Scientist: The target is a C2 NT-type domain-containing protein from Brassicaceae.

Target sequence: MLLNLRTKSRKDNGVLVEYLISIKELKPWPTSQVPAQCVLLKWEHGKNSSGSFIAVVGNDTIMFNESFRLTLTLDPKGGAENKFQKNLLELHVYDAKKKDKGVKNKLLGSAVVNLADYGVLTNTVPVGAPFTFKKSSRNDNRNGKFVISLNELSVTNTLLYEMECIWFDHNRN

Starting minibinder: MKEMFDRLKRRIKGEESRRRLDAIIEVFGGGIAEAILEELAKKSDEAVKRQLARQQEAIDERKR

Here is the predicted structure of the unmutated complex.
Amino acid sequence: MLLNLRTKSRKDNGVLVEYLISIKELKPWPTSQVPAQCVLLKWEHGKNSSGSFIAVVGNDTIMFNESFRLTLTLDPKGGAENKFQKNLLELHVYDAKKKDKGVKNKLLGSAVVNLADYGVLTNTVPVGAPFTFKKSSRNDNRNGKFVISLNELSVTNTLLYEMECIWFDHNRN
Amino acid sequence: MKEMFDRLKRRIKGEESRRRLDAIIEVFGGGIAEAILEELAKKSDEAVKRQLARQQEAIDERKR
């Protein structure tokens, strides 16, 4: 039996962050062109973090005023101290009205926020996230914009030990 | 839907908030109303009241 613990590769520059993300509004909304009465906003981060909010469409604005917490690890990019690997929050907006039973809601458009661009914060930071409609026939670059505020609730430096436990095969001492 | 609506209506007190809750079915119809009620049921009573007020303002804005 041989207990074998390889020299670990130490990466001590990862950062565990908890954000409070406030989705304020989405504007302008071209109500006459996209006649949804009510929308379902779904946010997604990674494989296992997601949530949803519903909002009534106003005249030219969709007012959400909803918040959620998100915990994530910011990993360094290329060894640079101030830069992090891409870390995406996806926002998808659906028509809340289903056309038929069992049919998925119609996707109206999406936005993406790269949270790595914000890093560790000391103050609440505004985020404007361009919203792109799914319709290609509309064909304009005048898509709306999410108004978001990003606040840091906590931050912890992480020591990322990459333990390469090669094997305990036939381990008997 | 009816059971979820009745349960939510029992939770929420106040004449104005109840009127707004009643109006959801009339304004939006069954499919959208059910989606709204499902999202409201996940919230605290105060968050429900805030969302009902926000929804009513959006509805009123569209009518102007």

All structures and binding effects here are computed rather than measured, so they may be mistaken.

What happens with V27M in binder helix 2, plus F28Y and K43F in its loops?

Colleague: The predicted effect is strongly negative. Originally, Val27 grazes target Gln37, Phe28 rests against target Gln37 and Val56, and Lys43 forms a salt bridge with target Glu66. The variant has no reliable placement on the target. Phenylalanine cannot keep that charge pair, but any of the swaps could be responsible.

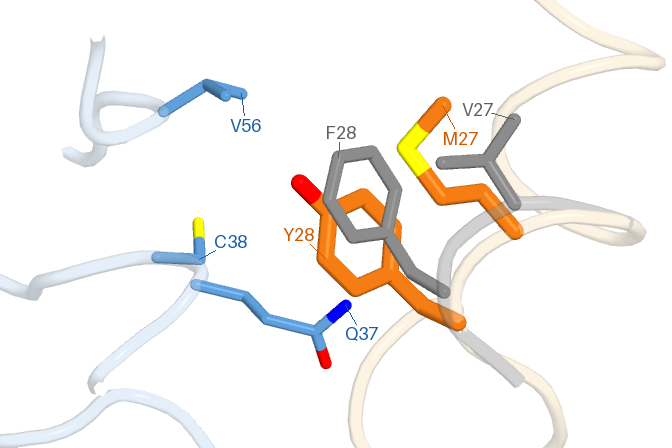
F28Y and V27M overlaid on the earlier pose near target Gln37, Cys38 and Val56, with old side chains gray, new ones orange and target residues blue. The close-ups each come from a single predicted structure, whose polar contacts are dashed; the text counts only contacts that most of the models share.

Scientist: How about E39D in helix 3, with Q55M and E61G in helix 4?

Colleague: They are predicted to be harmless, with no real gain, so the starting design stays. The shorter Asp39 still meets target Ile54 but loses the hydrogen bond to target Ser52. Met55 lies against target Val56 as glutamine does, while Gly61 gives up most contact with target Asn59. A new hydrogen bond from binder Gln51 to the target's Ile54 backbone may help offset the losses.

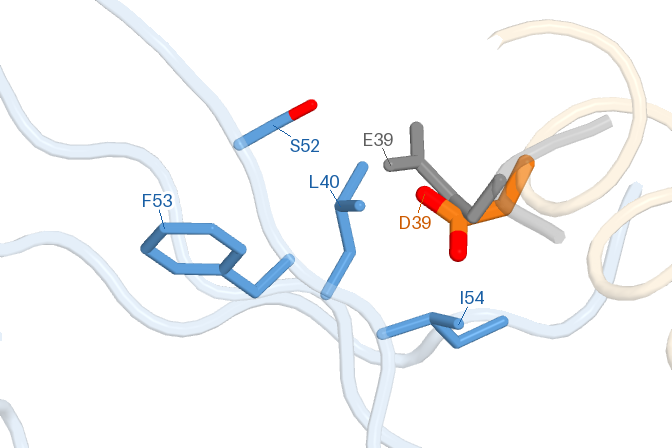
E39D beside target Leu40, Ser52, Phe53 and Ile54.

Scientist: And the loop swap F28M alone?

Colleague: That is predicted to be helpful, giving the best design so far. Methionine keeps the ring's contact with target Val56 and drops the one with Gln37, while binder Gln51 gains a hydrogen bond to the target's Ile54 backbone. A flexible hydrophobic chain may let the binder settle more comfortably than a rigid ring does.

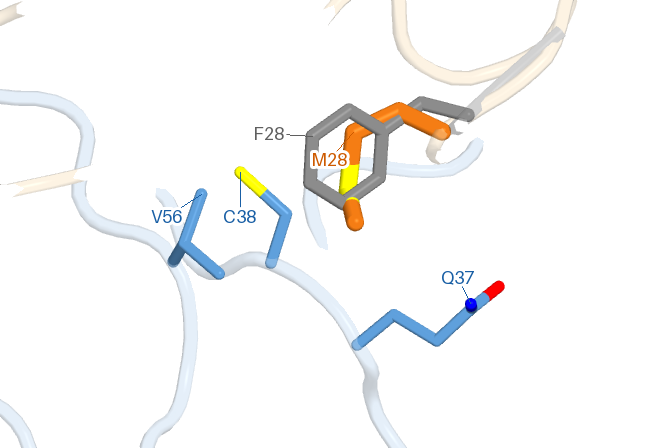
F28M beside target Gln37, Cys38 and Val56.

Scientist: Keeping Met28, what about G29A next door, with Q51S and Q55A in helix 4?

Colleague: The predicted effect is positive, and all three carry forward. Ala29 brushes target Gln37 and Lys97, where glycine has no steady partner. Ser51 loses the bond to target Ile54 and only skims Glu66. At binder position 55, alanine still meets target Val56, but loses the hydrogen bond to its backbone and the contact with target Ala55. These mostly reduced contacts don't explain the gain.

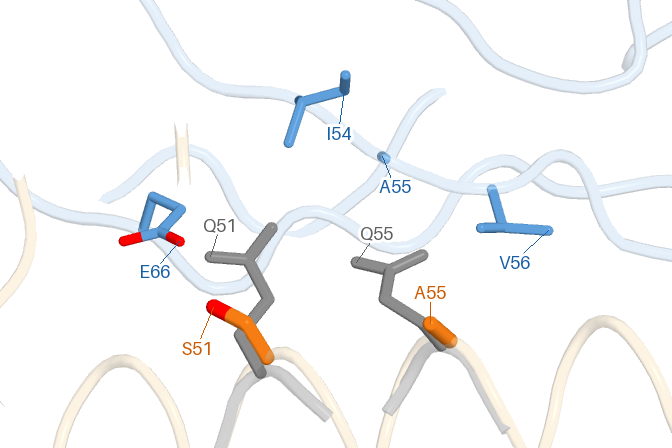
Q55A and Q51S near target Ile54, Ala55, Val56 and Glu66.

Scientist: What comes of I32E in helix 3, together with K43I and E61R?

Colleague: This variant is predicted to be very damaging, and no dependable complex emerges. In the best design so far, Ile32 nestles against target Gln37, Cys38 and Lys97, Lys43 pairs with target Glu66, and the Glu61 backbone bonds to target Asn59. Putting a charge in a packed position while removing a salt bridge could be costly.

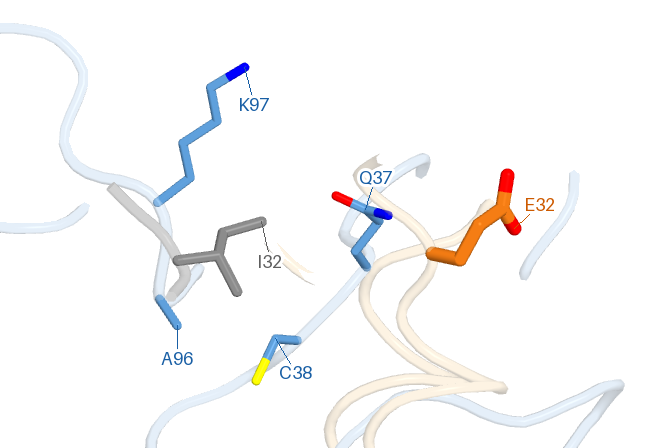
I32E overlaid on the earlier pose near target Gln37, Cys38, Ala96 and Lys97.

Scientist: Suppose the only swap is A55D, in binder helix 4.

Colleague: It is predicted to be very harmful here. The binder's alanine sits against target Val56, and with aspartate the binding arrangement becomes uncertain. A carboxylate may be hard to accommodate beside valine in this particular geometry, though that cost could depend on the rest of the interface.

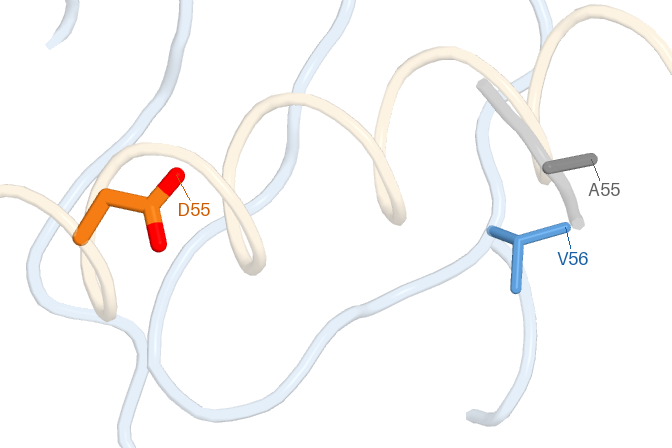
A55D overlaid on the earlier pose beside target Val56.

Scientist: How do A29E in the loop, K42R in helix 3 and E61R in helix 4 fare?

Colleague: Their predicted effect is sharply negative. Beforehand, Ala29 lightly touches target Gln37 and Lys97, Lys42 grazes target Ser52, and Glu61 meets target Asn59. The variant cannot be placed with confidence. Glutamate might crowd a spot that suits a small residue, but its effect isn't isolated.

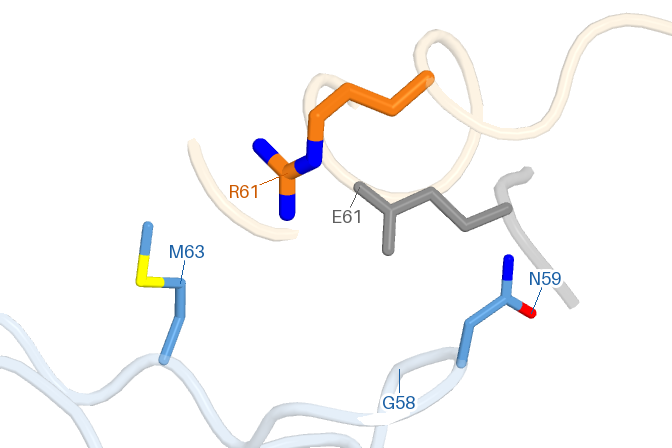
E61R overlaid on the earlier pose near target Gly58, Asn59 and Met63.

Scientist: What does I32L do by itself?

Colleague: It is predicted to be highly damaging, leaving no trustworthy pose. Leucine matches isoleucine in size and is similarly hydrophobic, but branches one carbon farther from the backbone. That suggests the patch formed by target Gln37, Cys38 and Lys97 is selective about shape.

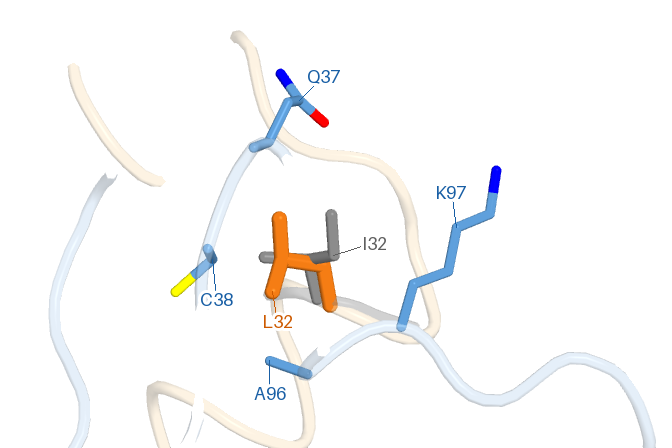
I32L overlaid on the earlier pose near target Gln37, Cys38, Ala96 and Lys97.

Scientist: And I32R, A35F and E39W, all along helix 3?

Colleague: Together they are predicted to be very harmful. Besides the packing of Ile32, they replace Ala35, which skims target Ile54 and Ala96, and Glu39, which lies against target Leu40 and Ile54 and hydrogen-bonds to Ser52. No clear pose results, perhaps because larger side chains on successive turns keep this helix from approaching the target's strands.

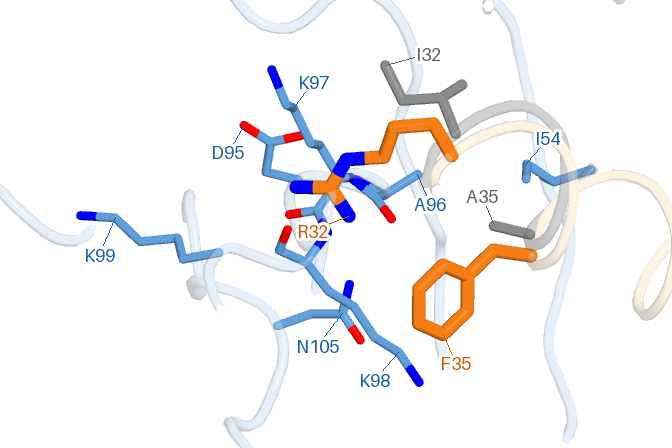
I32R and A35F overlaid on the earlier pose near target Ile54, Ala96, Lys97 and Lys98.

Scientist: What about G14D in a loop, combined with I32V and A55D?

Colleague: That combination is predicted to be advantageous and becomes the best design so far. Binder position 14 has no steady target contact either way. Val32 keeps target Cys38 and Lys97 but releases Gln37, which now hydrogen-bonds to the binder's Ala29 backbone. Binder Gly31 gains a backbone-to-backbone bond with target Lys98, and binder Glu34 leans on that lysine. Asp55 stays against target Val56 and adds a hydrogen bond to its backbone, although binder Arg62 loses its bond to the target's Val57 backbone.

Since A55D alone is predicted to be very harmful, context matters. Valine branches like isoleucine but is smaller, so it may permit a seating in which aspartate finds a partner. No variant tests valine alone.

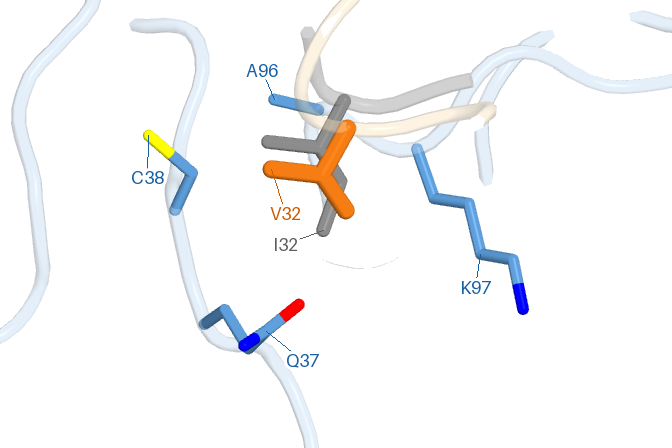
I32V beside target Gln37, Cys38, Ala96 and Lys97.

Scientist: From there, what follows from A29G, with E34K and I36K in helix 3?

Colleague: The predicted effect is heavily negative, with no convincing complex. Before the swaps, the Ala29 backbone bonds to target Gln37, Glu34 rests on target Lys98, and Ile36 covers target Cys38 and Ile54. Glycine may loosen the loop, Lys34 may repel the target's lysine, and Lys36 would bring charge to a hydrophobic patch.

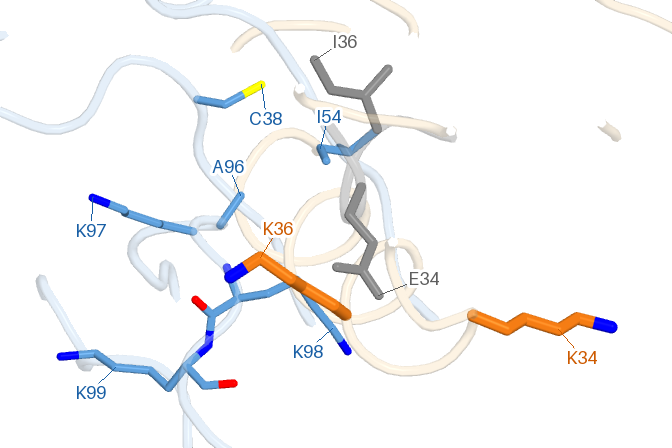
E34K and I36K overlaid on the earlier pose near target Cys38, Ile54 and Lys98.

Scientist: How does A35D in helix 3 do alone?

Colleague: It is predicted to be severely damaging. Ala35 tucks against target Ala96 and Lys98, whereas the aspartate variant has no reliable placement. Nearby target lysines might seem to invite an acid, but this position probably offers too little room or water for one.

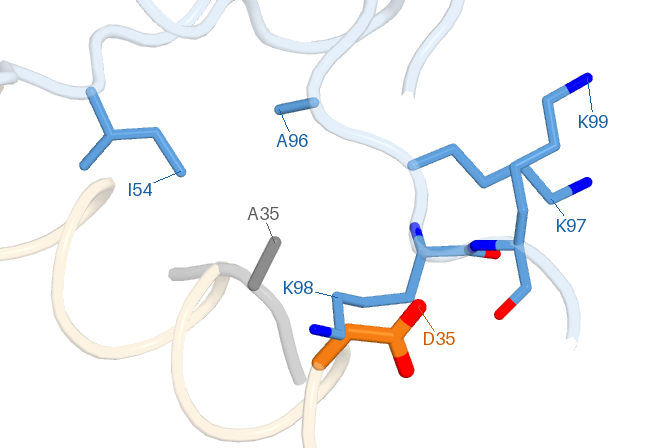
A35D overlaid on the earlier pose near target Ile54, Ala96, Lys97 and Lys98.

Scientist: Take V27I in helix 2, with A58S and R62Q in helix 4.

Colleague: Those are predicted to be very harmful as a group. In the best design so far, the Val27 backbone bonds to target Gln37, Ala58 meets target Val56, and Arg62 lies along target Gly58. The new contacts are too uncertain to describe. A polar serine may suit the target's valine poorly, though the other swaps could matter as much.

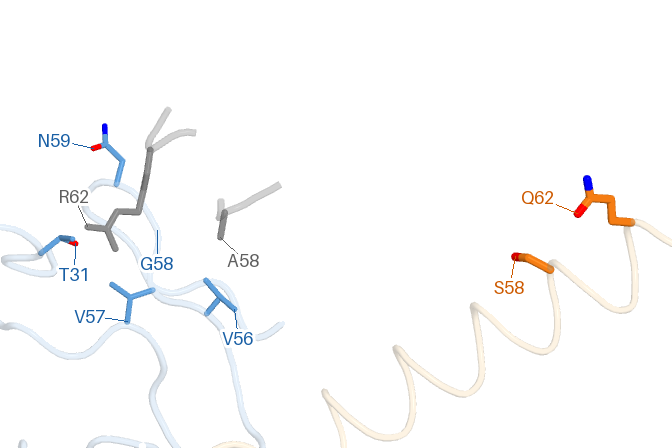
R62Q and A58S overlaid on the earlier pose near target Val56, Val57, Gly58 and Asn59.

Scientist: What is the effect of E61R on its own?

Colleague: It is predicted to be tolerated, with essentially no change, and isn't carried forward. Glu61 only grazes target Gly58 and Asn59, and arginine just brushes Asn59, so charge seems unimportant at this edge. That points toward the accompanying swaps in the earlier variants containing E61R, although their background differs.

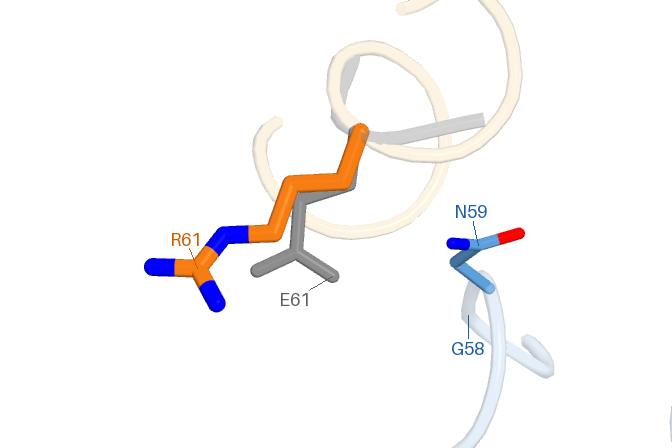
E61R beside target Gly58 and Asn59.

Scientist: And M28F in the loop, with D55A and A58G in helix 4?

Colleague: The predicted effect is strongly negative. Phe28 adds target Cys38 to methionine's contacts with Gln37 and Val56. However, binder Ala55 and Gly58 scarcely reach target Val56, and the aspartate's hydrogen bond disappears. The binder also loses its backbone bonds to target Gln37 and Lys98. New bonds to the target backbone at Ser52 and Asn65 apparently don't compensate.

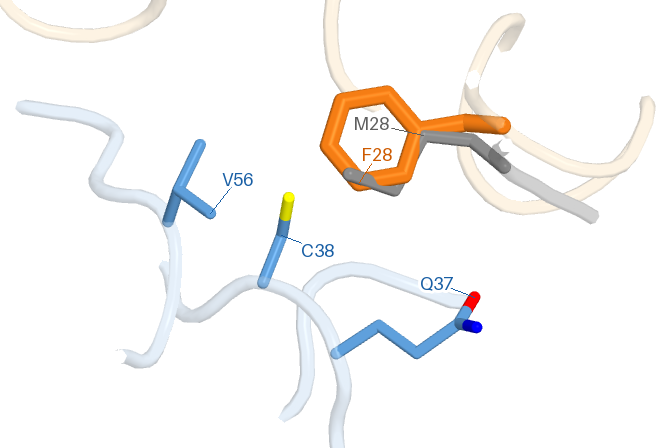
M28F beside target Gln37, Cys38 and Val56.

Scientist: What about A35L and E38L in helix 3, with R54Y in helix 4?

Colleague: This variant is predicted to be highly damaging and has no dependable pose. Beforehand, Ala35 fits against target Ala96 and Lys98, and Glu38 forms a salt bridge with that lysine. Binder Arg54 hydrogen-bonds to the target backbone at Ile54, Met63 and Phe64, and pairs with Glu66. Tyrosine cannot reproduce that network, Leu38 has no charge, and Leu35 may be too bulky, so each could contribute.

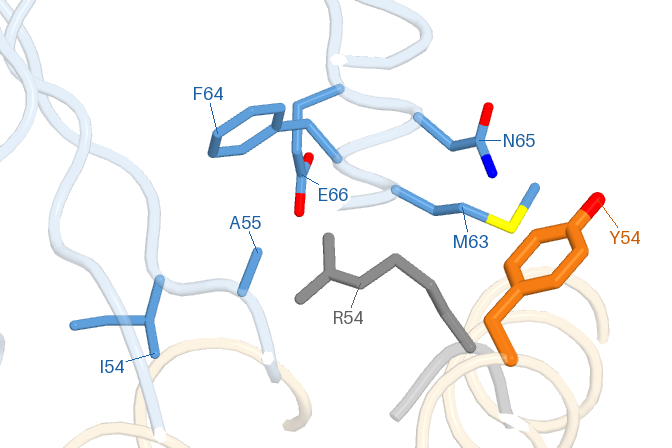
R54Y overlaid on the earlier pose near target Ile54, Met63, Phe64 and Glu66.

Scientist: Which design comes out best overall?

Colleague: The one carrying G14D, F28M, G29A, I32V, Q51S and Q55D, whose combined predicted effect relative to the start is strongly positive.

Final sequence: MKEMFDRLKRRIKDEESRRRLDAIIEVMAGGVAEAILEELAKKSDEAVKRSLARDQEAIDERKR

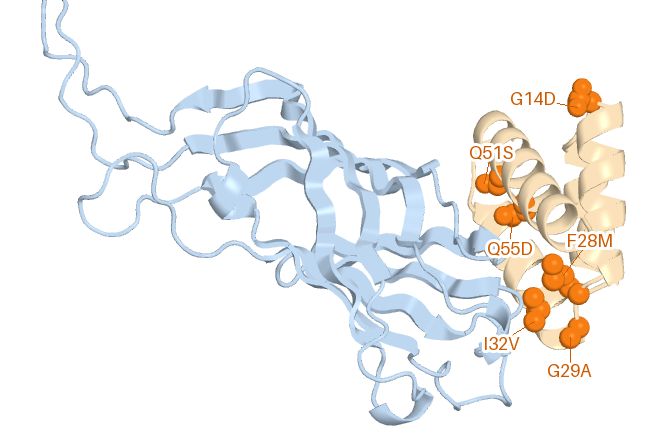
The whole final complex, with the target pale blue, the binder pale orange and side chains that differ from the start as orange spheres.

Scientist: So what does this target want from a binder?

Colleague: The predictions favor a compact hydrophobic face on helix 3, with Val32, Ala35 and Ile36 against target Cys38, Ile54 and the loop from Ala96 to Lys98. Around target Val56, they favor a flexible Met28, a small Ala58 and a hydrogen-bonding Asp55, the last only in the design that also has Val32 and Asp14.

Polar contacts complete the modelled interface: binder Arg54 with the target backbone and Glu66, Lys43 with target Glu66, Glu38 with target Lys98, Glu39 with target Ser52, and the binder backbone with target Gln37 and Lys98. Support for these, and for Ile36 and Ala58, comes from contacts and grouped swaps, so it is less direct.

Binder position 61 appears permissive. The clearest things to avoid are leucine at 32 and aspartate at 35. More tentatively, the predictions favor keeping charge and extra bulk away from 32, 35 and 36, and preserving both the salt bridges and the close fit around target Val56.